The target is the enzyme that acetylates the N-terminal alanine of ribosomal protein bS18, here from the bacterium Proteinivorax; the sequence shown may be one domain of it. The binder is a 92-residue minibinder. Every structure and outcome below is a prediction model's computed view of the interface, not a laboratory result.

Target sequence: MGQYTITPMEDRHISAVVDIEKAVFPNPWSRDAFEKEINENHLANYFVVLHNQKPIGFIGGWFILDECHITNVAVLPSYRRKGLAKKMIAALLELCRAKGVSSVTLEVRASNKGAQKLYKGAGFEVMGVRKAYYTDNNEDALLMWLTEL

Starting binder sequence: MLLVRATLRVRASPDAEPVELPVTFVADPDDPADVDAMYDELEAIIPPGSTVEVVSVTAEAADEDDEEDAERLIALFRYFIFQNYGEGRRRQ

Computed backbone of the complex, before any changes:
């Protein structure tokens, strides 16, 4: 039986994280983009979830004073529906509390009902809409906020 | 109110030559409407689908009490460009 561990993202994880990106997103980040986030962007905080030491999901965001802006959340399809994204969100929110963050925000596709339910379960609420935000299909983005940490 | 001055490097398509675009805004980082207006102006002048890098950005503070506000506005500006015009933007 494998085990799941959530830990800060480090350089040694990036190759697997890039593979997750390619499997999950149509326009994945490059390896260089992750290297810059981890090593050069002091506002950024990223976590991986490991299965038997191998990254199979990640979350991250930018901490801008008292706000956290989530950039991405991903779990490999074969590892979904195991509560791992919820655990990663909880880990990020724990760091937010420790750093005195008072609110967290993100954008999510109007059609992505799964992610919306995940974030609503964590206490996020829809507070706005950006029309035609996603250029691939002109889909609206829902702006979700968590304002009580 | 803070004066934001930035130079963006804008590539309208993967094959396009980059163009440097100077921009200037006046915004109160504690007023969401001012920050949204800055974002709206950026969206109006940057061609849709562009990839954009921030070459430089500064915010002028009137006194030392405004320094944290200046840092906040710069970070919000950089985040907006990153999330909306960086590689792999607008994901979930």
């Amino acid at each position: 039986m494998g085990q799941y561990t959530i830990t800060p993202m480090e350089d040694r994880h990036i190759s697997a994280v890039v593979d997750i990106e390619k499997a999950v997103f149509p326009n994945p980040w490059s390896r260089d983009a992750f290297e810059k986030e981890i090593n050069e962007n002091h506002l950024a905080n990223y976590f991986v979830v490991l299965h038997n030491q191998k990254p199979i999901g990640f979350i991250g965001g930018w901490f801008i004073l008292d706000e956290c802006h989530i950039t991405n959340v991903a779990v490999l399809p074969s590892y979904r529906r195991k509560g791992l994204a919820k655990k990663m969100i909880a880990a990020l929110l724990e760091l937010c509390r420790a750093k005195g963050v008072s609110s967290v925000t993100l954008e999510v596709r109007a059609s992505n009902k799964g992610a919306q339910k995940l974030y609503k379960g964590a206490g996020f609420e829809v507070m706005g809409v950006r029309k035609a935000y996603y250029t691939d299909n002109n889909e609206d983005a829902l702006l979700m906020w968590l304002t009580e940490l | 109110m803070l004066l934001v001055r930035a130079t963006l490097r804008v590539r309208a398509s993967p094959d396009a030559e980059p163009v440097e675009l100077p921009v200037t805004f006046v915004a109160d980082p504690d007023d969401p409407a001012d920050v949204d207006a800055m974002y709206d102006e950026l969206e109006a002048i940057i061609p849709p689908g562009s990839t954009v890098e921030v070459v430089s950005v500064t915010a002028e503070a009137a006194d030392e009490d405004d320094e944290e506000d200046a840092e906040r506005l710069i970070a919000l500006f950089r985040y907006f460009i990153f999330q909306n015009y960086g590689e792999g933007r607008r994901r979930q």

The site on the target is mixed. Trp62, Ile64 and Leu65 offer greasy surface beside His69 and Thr71, and Phe25 and Trp29 add aromatic loop surface. Acidic residues are scattered throughout: Glu21, Glu37, Asp66, Glu67, Glu107 and Asp136. Arg109 and Arg130 supply positive charge, near the loop from Tyr133 to Asp136. The starting binder meets this site with its second helix and its C-terminal tail, and it serves as the first working design.

Ala75, on the binder's helix 2, rests against target Ile64. The swap is Ala75→Gly. Summarise the predicted binding consequence of this variant for the target.

Result: Enhanced binding, by prediction, so Gly75 joins the working design. Gly75 only grazes Trp62 and Ile64, and neighbouring Glu68, Leu76 and Tyr79 each lose a contact too. The contacts shrink, so they do not explain the gain.

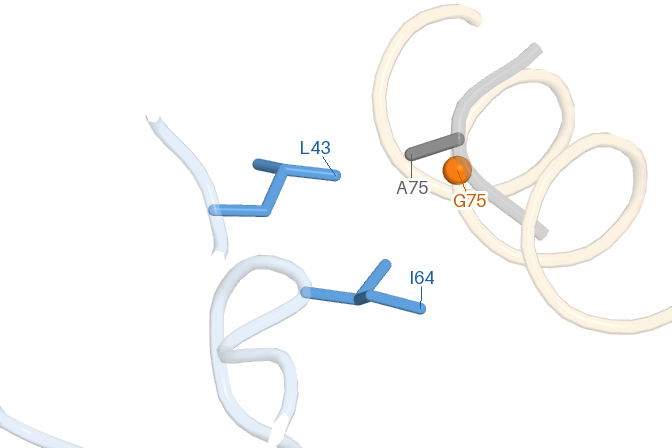
Close-up of Ala75→Gly near target Leu43 and Ile64, with the old side chain gray, the new one orange and the target's residues blue. These views use one predicted model apiece and draw its polar contacts as dashes; the text goes by what most predictions agree on, which may be fewer bonds.

The next design combines Asp34→Ser (helix 1), Gln83→Lys (helix 2) and Arg90→Asn (tail). Asp34 has no steady target contact. Gln83 lightly touches Glu107 and Tyr133. Arg90 lies on Tyr133 and Tyr134, and its side chain hydrogen-bonds to the backbone of Tyr133. Had the design carried all three, would the model expect a firmer hold?

Result: Yes, firmer, as predicted, and all three swaps are kept. Lys83 forms a salt bridge with Glu107 and a hydrogen bond to the backbone of Thr71; Asn90 stays on Tyr134 and bonds to Thr135. A positive side chain plausibly suits acidic Glu107, though the swaps share the credit.

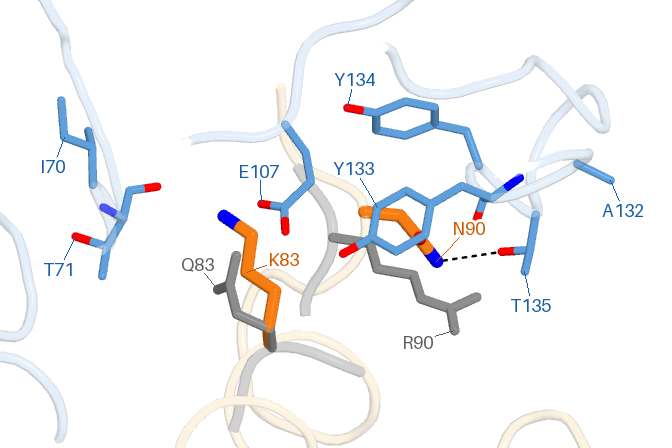
Close-up of Arg90→Asn and Gln83→Lys, with target Thr71, Glu107, Tyr134 and Thr135 among the residues drawn.

Four swaps come together: Glu71→Leu, Arg72→Leu and Phe80→His on helix 2, and Arg91→Leu in the tail. Glu71 and Arg72 both lie on Leu65, and Arg72 also forms salt bridges with Asp66 and Glu67 of the target. Phe80 has no steady contact. Arg91 pairs with Glu21, covers Phe25 and bonds to Asn72. Would you be so kind as to say whether this variant is predicted to bind more tightly or more loosely than the working design?

Result: Far more loosely, by prediction, so the working design stands. Leu71 and Leu72 still cover Leu65, His80 grazes Arg130, and Leu91 has only light contact with Asn72 and Tyr134. Losing two positive charges opposite acidic residues is a likely cause, but the swaps are not separated.

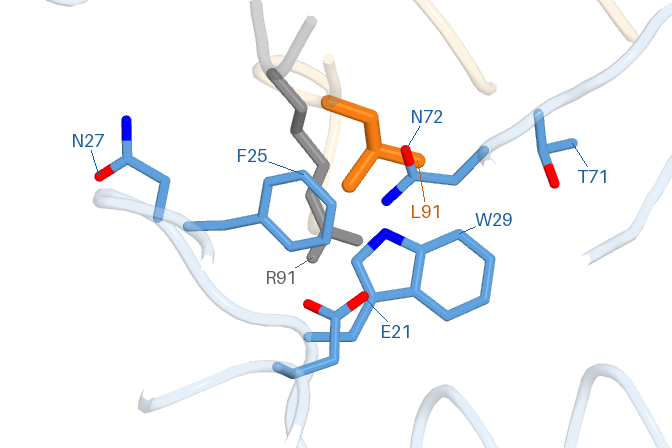
Close-up of Arg91→Leu, with target Glu21, Phe25, Trp29 and Asn72 among the residues drawn.

Now Asp30→Asn (loop), Tyr79→Leu (helix 2) and Glu87→Pro (loop). Asp30 has no steady contact. Tyr79 lies on Trp62, His69 and Thr71, with a side-chain hydrogen bond to the backbone of Ile70. Glu87 bonds to Trp29 through its own backbone and to Ser30 through its side chain. Summarise the predicted binding consequence.

Result: Unaltered binding, as modelled; the swaps are not carried forward. Leu79 keeps Trp62 and His69 and adds Ile64, but loses the hydrogen bond. Pro87 gives up Ser30, keeps its backbone bond and now lies on Trp29. Gains and losses may simply offset.

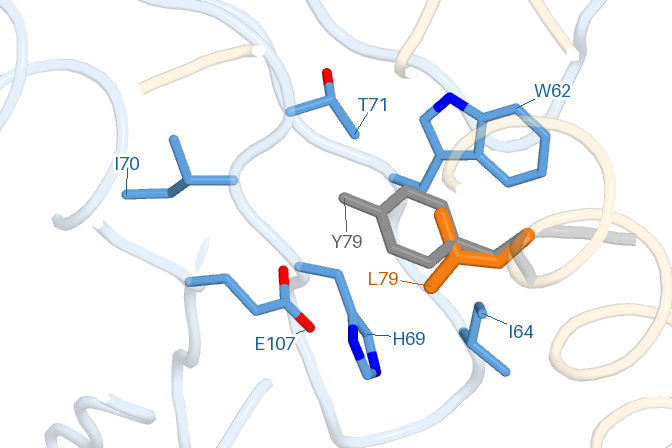
Close-up of Tyr79→Leu, with target Trp62, Ile64, His69 and Ile70 among the residues drawn.

This design pairs Arg72→Ile on helix 2 with Asn90→Leu and Arg91→Leu in the tail. Arg72 covers Leu65 and pairs with Asp66 and Glu67; Asn90 touches Tyr134 and bonds to Thr135; Arg91 pairs with Glu21 and reaches Phe25 and Asn72. Had the design carried these three, would it be expected to hold more firmly?

Result: No, far less firmly, by prediction, and the working design is unchanged. The model cannot place this variant reliably, so its new contacts cannot be read. Replacing three polar residues, two of them charged, with greasy ones probably suits this acidic surface poorly.

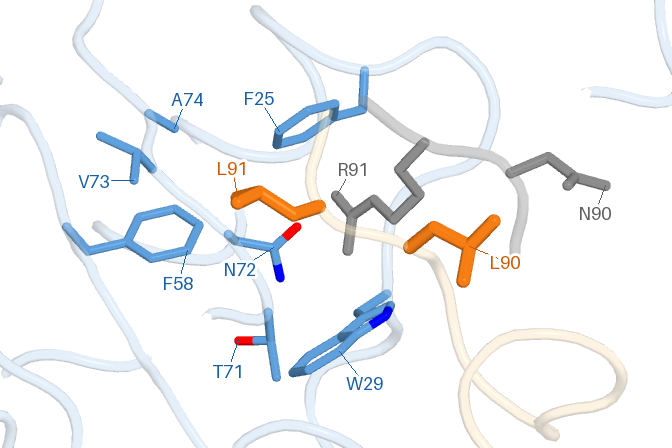
Close-up of Arg91→Leu and Asn90→Leu, the variant laid onto the earlier design's pose, with target Phe25, Trp29 and Asn72 among the residues drawn.

Phe82→Met (helix 2) joins Glu87→Gln, Asn90→Gln and Arg91→Gln near the C-terminus. Phe82 covers Trp29, Glu37 and Trp62. Glu87 holds Trp29 and Ser30, Asn90 holds Tyr134 and Thr135, and Arg91 holds Glu21, Phe25 and Asn72. Is this variant predicted to bind more tightly or more loosely than the working design, would you say?

Result: More loosely, unfortunately, in the model's view; nothing is kept. Met82 loses Glu37, and Gln87 keeps only a bond to Ser30. Gln90 gains contact with Tyr133, while Gln91 still hydrogen-bonds to Glu21. Gln91 carries no charge to match that glutamate, which may contribute.

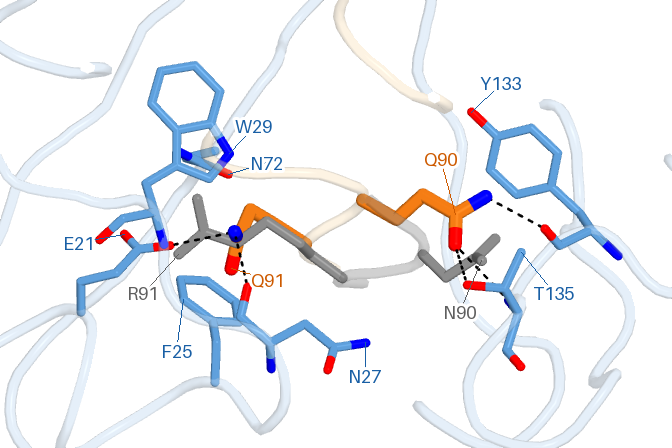
Close-up of Arg91→Gln and Asn90→Gln, with target Glu21, Phe25, Asn72 and Thr135 among the residues drawn.

The binder has its own Glu67, on helix 2, distinct from the target's Glu67. It makes no steady target contact. The swap is Glu67→Ala. Summarise its predicted binding consequence.

Result: Unaltered binding, by prediction, and the working design keeps its glutamate. Ala67 makes no steady contact either, which fits a position that plays little direct part.

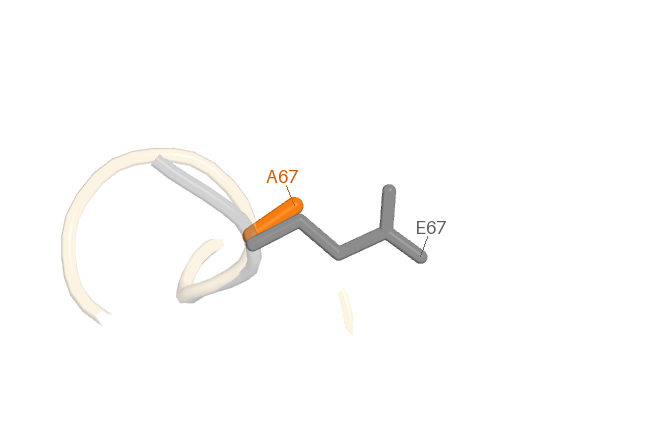
Close-up of binder Glu67→Ala, with no target residue close enough to be drawn.

Glu71→Leu and Leu76→Phe on helix 2 are combined with Gln92→Arg at the very end of the tail. Glu71 lies on Leu65, Leu76 lightly touches Ile64, Glu67 and His69, and Gln92 hydrogen-bonds to Arg109 through its backbone. Had the design carried these, would a firmer hold be expected?

Result: No, far less firmly, as computed; the working design stays. Phe76 gains fuller contact with Ile64 and Glu67, but Leu71 only skims Leu65 and Arg92 has no steady contact. An arginine near the target's Arg109 may be repelled, though the three swaps are not separated.

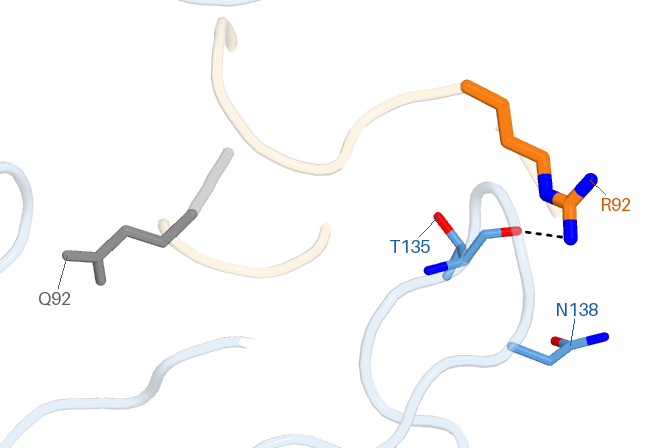
Close-up of Gln92→Arg, the old binder laid onto the new pose, with target Thr135 and Asn138 drawn.

Glu43→Arg (helix 1), Tyr79→Arg (helix 2) and Arg91→Pro (tail) come as a set. Glu43 has no steady contact. Tyr79 covers Trp62, His69 and Thr71 and bonds to the backbone of Ile70, while Arg91 holds Glu21, Phe25 and Asn72. Does the model expect tighter or looser binding than the working design gives?

Result: Far looser, by prediction, and none of the set is kept. Arg43 gains contacts with Ala132, Thr135 and Asn138, and Arg79 pairs with Glu107. Pro91, however, loses Glu21 and sits on Tyr134. Having no charge to offer Glu21 is a plausible part of the cost.

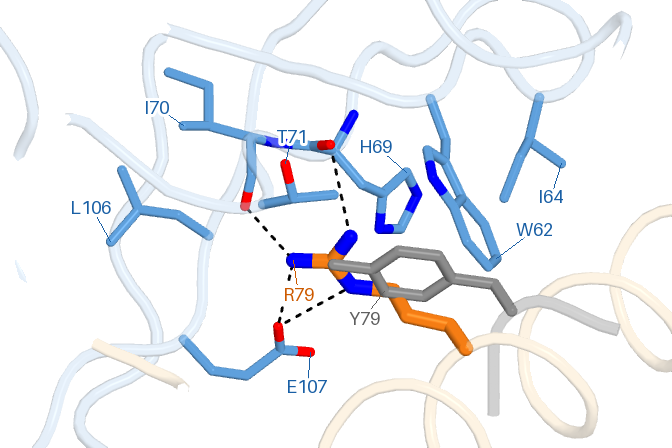
Close-up of Tyr79→Arg, with target Trp62, His69, Ile70 and Glu107 among the residues drawn.

Tyr79→Arg returns, this time with Glu87→Phe and Asn90→Arg. The old residues hold, respectively, the Trp62–His69–Thr71 surface, Trp29 with Ser30, and Tyr134 with Thr135. Summarise the predicted binding consequence.

Result: Strongly reduced binding, as modelled; the working design stands. The whole pose shifts. Arg79 now pairs with the target's Glu67, Phe87 keeps only Trp29, Arg90 just skims Tyr134 and Thr135, and Arg72 loses Leu65 and Asp66. The bulkier side chains at 87 and 90 may not fit the earlier pose.

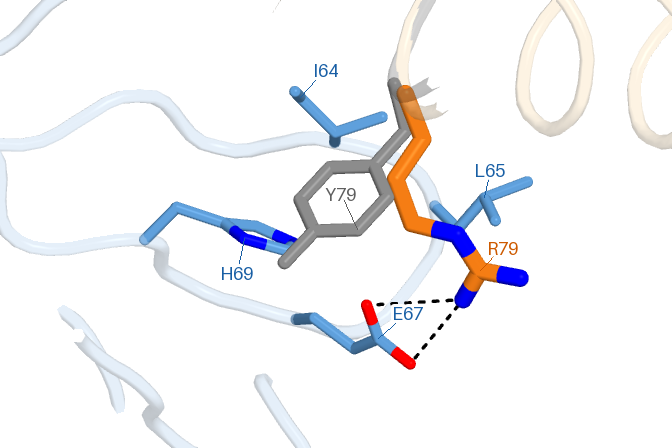
Close-up of Tyr79→Arg, the old binder laid onto the new pose, with target Ile64, Leu65, Glu67 and His69 drawn.

Gln92, the last residue, hydrogen-bonds to Arg109 through its backbone. The swap is Gln92→Asn. Had the design carried it, would a firmer hold be predicted?

Result: No, less firmly, by prediction, so Gln92 remains. Asn92 makes only light contact with Asn27, Arg109 and Tyr134, and nearby Glu87 and Asn90 each lose a contact. The shorter side chain may anchor the tail less well.

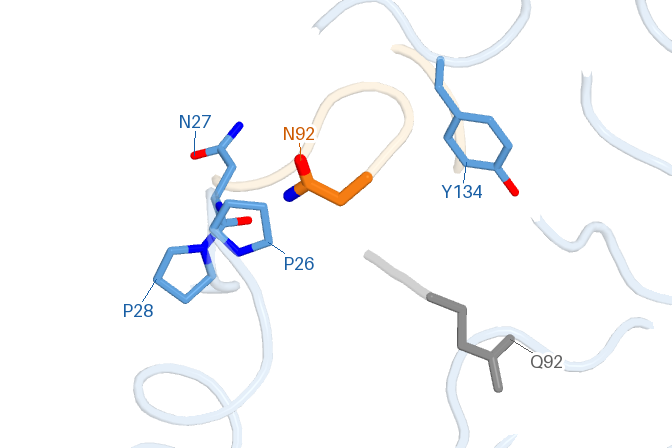
Close-up of Gln92→Asn, the old binder laid onto the new pose, with target Pro26, Asn27, Pro28 and Tyr134 drawn.

Arg72→Ile on helix 2 meets Arg89→Gln and Arg91→Leu in the tail. Arg72 covers Leu65 and pairs with Asp66 and Glu67, Arg89 brushes Asn27, and Arg91 pairs with Glu21. Would you kindly say whether tighter or looser binding is predicted?

Result: Looser than the working design, which is retained, according to the model. Ile72 keeps Leu65 but no salt bridge. Gln89 bonds to Thr135, and Leu91 moves onto Trp29, Thr71 and Asn72. New greasy contact probably does not repay the lost charge pairs.

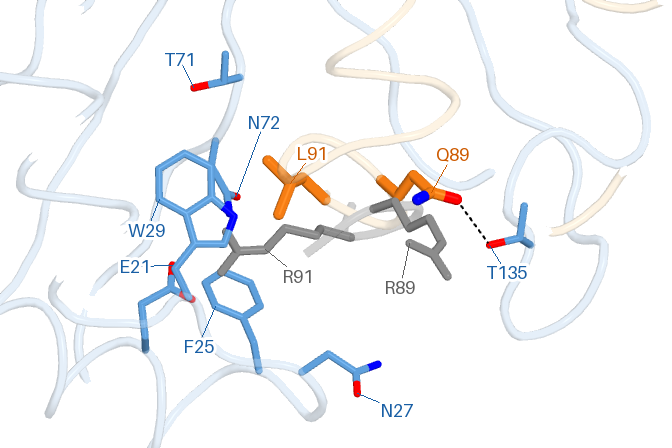
Close-up of Arg91→Leu and Arg89→Gln, with target Glu21, Trp29, Asn72 and Thr135 among the residues drawn.

Leu76→Gln (helix 2) comes with Arg89→Trp and Arg91→Glu (tail). Leu76 lightly touches Ile64, Glu67 and His69; Arg89 brushes Asn27; Arg91 pairs with Glu21. Summarise the predicted binding consequence.

Result: Reduced binding, by prediction; no swap is kept. Gln76 bonds to Glu67, and Trp89 adds a light touch on Trp29. Glu91 pairs with Arg109 but sits close to Asp136, where two negative charges probably repel.

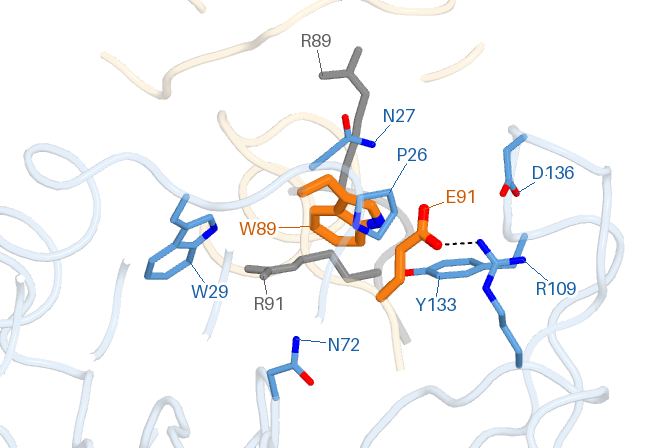
Close-up of Arg91→Glu and Arg89→Trp, with target Trp29, Asn72, Arg109 and Asp136 among the residues drawn.

Tyr79→Phe stands alone here. Tyr79, on helix 2, covers Trp62, His69 and Thr71, and its side chain bonds to the backbone of Ile70. Had the design carried this swap, would the model expect a firmer hold?

Result: No, less firmly, as predicted, and Tyr79 stays. Phe79 keeps all three packing contacts but cannot form the hydrogen bond, a likely reason for the drop.

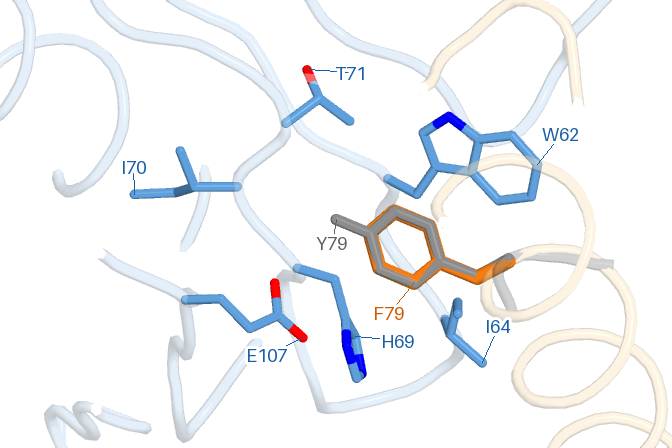
Close-up of Tyr79→Phe, with target Trp62, His69, Ile70 and Thr71 among the residues drawn.

Tyr39, on helix 1, lightly touches Arg130. The swap is Tyr39→Phe. Is tighter or looser binding predicted, relative to the working design?

Result: Looser, in the model's estimate, so Tyr39 is retained. Phe39 has no steady contact, and Tyr79 loses its bond to the backbone of Ile70. Losing the polar hydroxyl may matter, but so light a contact explains little.

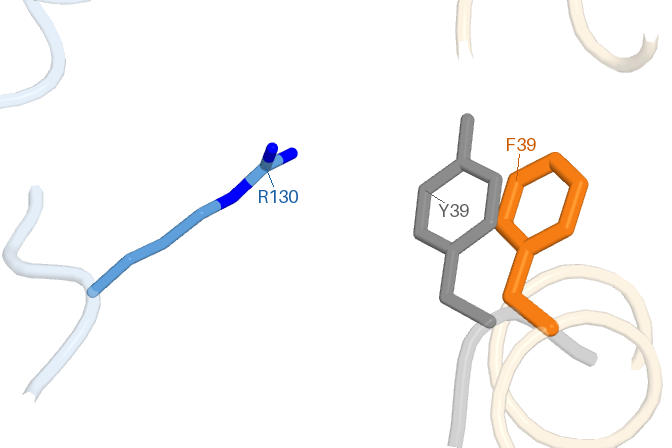
Close-up of Tyr39→Phe, with target Arg130 drawn.

Glu68→Ala, Phe80→Trp and Asn84→Gln on helix 2 come with Glu87→Pro in the loop. Glu68 lightly touches Leu65, Phe80 has no steady contact, Asn84 brushes Tyr133, and Glu87 holds Trp29 and Ser30. Summarise the predicted binding consequence.

Result: Enhanced binding, by prediction, and all four swaps enter the working design. Ala68 changes little. Trp80 covers Arg130 and Tyr133, Gln84 bonds to the backbone of Tyr133, and Pro87 lies on Trp29 while keeping its backbone bond. The larger side chains at 80 and 84 probably reach more of the target, but credit is shared.

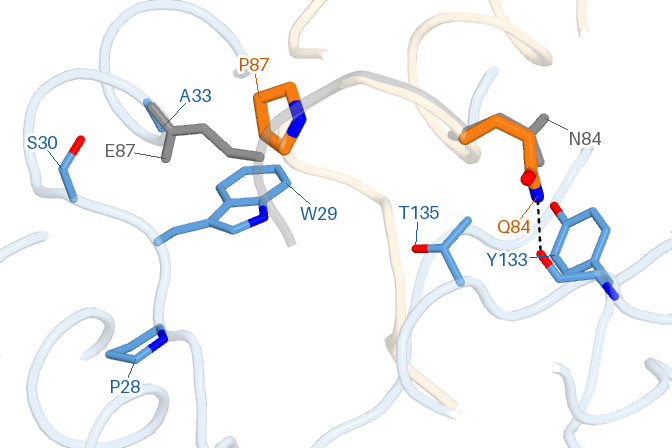
Close-up of Glu87→Pro and Asn84→Gln, with target Trp29, Ser30 and Tyr133 among the residues drawn.

Arg78, on helix 2, lies on Trp62. The swap is Arg78→Ala. Had the updated working design carried it, would a firmer hold be expected?

Result: No, about as firm as before, by prediction, and Arg78 remains. Ala78 still touches Trp62, so the longer, charged side chain seems to add little here.

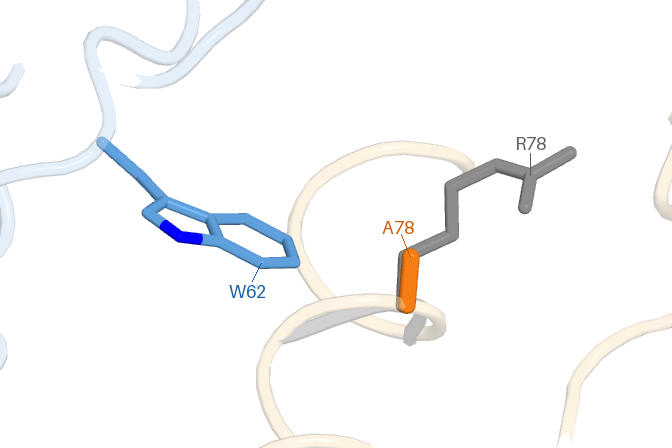
Close-up of Arg78→Ala, with target Trp62 drawn.

Tyr79→Arg is now tried alone. In the working design, Tyr79 covers Trp62, His69 and Glu107, and bonds to Glu107 and the backbone of Ile70. Is this variant predicted to bind more tightly or more loosely?

Result: More loosely, by prediction, so Tyr79 stays. Arg79 reaches Trp62, Ile64 and His69, keeps the Ile70 bond and pairs with Glu107, but Lys83 loses its own salt bridge there. Two positive side chains may be competing for one glutamate.

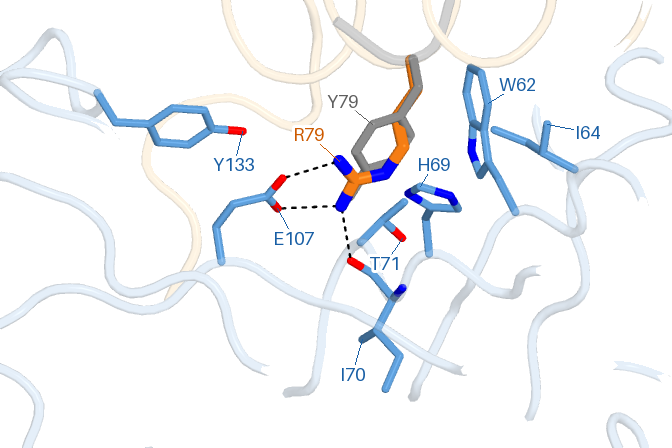
Close-up of Tyr79→Arg, with target Trp62, His69, Ile70 and Glu107 among the residues drawn.

The working design at this point is the overall best, predicted to bind far better than the starting binder, with a confidently modelled interface.

Final binder sequence: MLLVRATLRVRASPDAEPVELPVTFVADPDDPASVDAMYDELEAIIPPGSTVEVVSVTAEAADEDDEADAERLIGLFRYWIFKQYGPGRNRQ

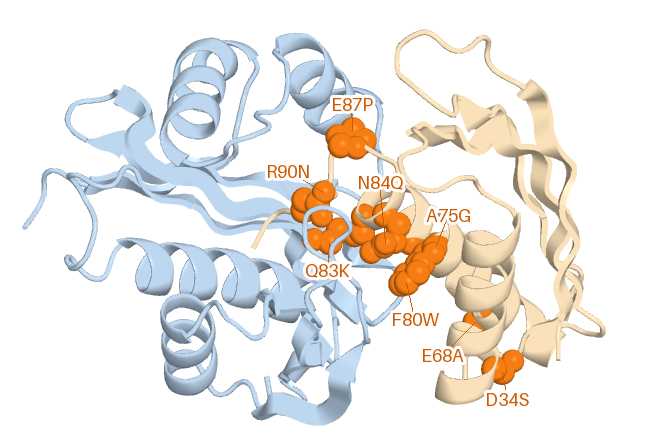
The whole final complex, target pale blue and binder pale orange, with the side chains that differ from the start as orange spheres.

What does this target want from a binder? The predictions favor a second helix that mixes aromatic and positive side chains. Position 79 prefers tyrosine: phenylalanine and arginine each fare worse alone, while leucine breaks even only in company. Lys83 suits Glu107, and Trp80 and Gln84 suit the Tyr133 region, though all three arrived in groups. Gly75 is favored on its own, for reasons the contacts leave open.

Arginines at 72 and 91 face acidic residues, and every design replacing either one is predicted to be worse. Those swaps always came with others, so the evidence is strong in pattern but not isolated. In the tail, Gln92 is better kept than shortened to asparagine, and Asn90 outlasts leucine, glutamine and arginine, again only in mixed sets. Pro87 is compatible with good predicted binding. Positions 67 and 78 tolerate alanine.

What the predictions advise against is trading charge-paired arginines for greasy, neutral or acidic side chains, or judging a swap by its new contacts alone: several designs gain contacts and are still predicted to bind less well.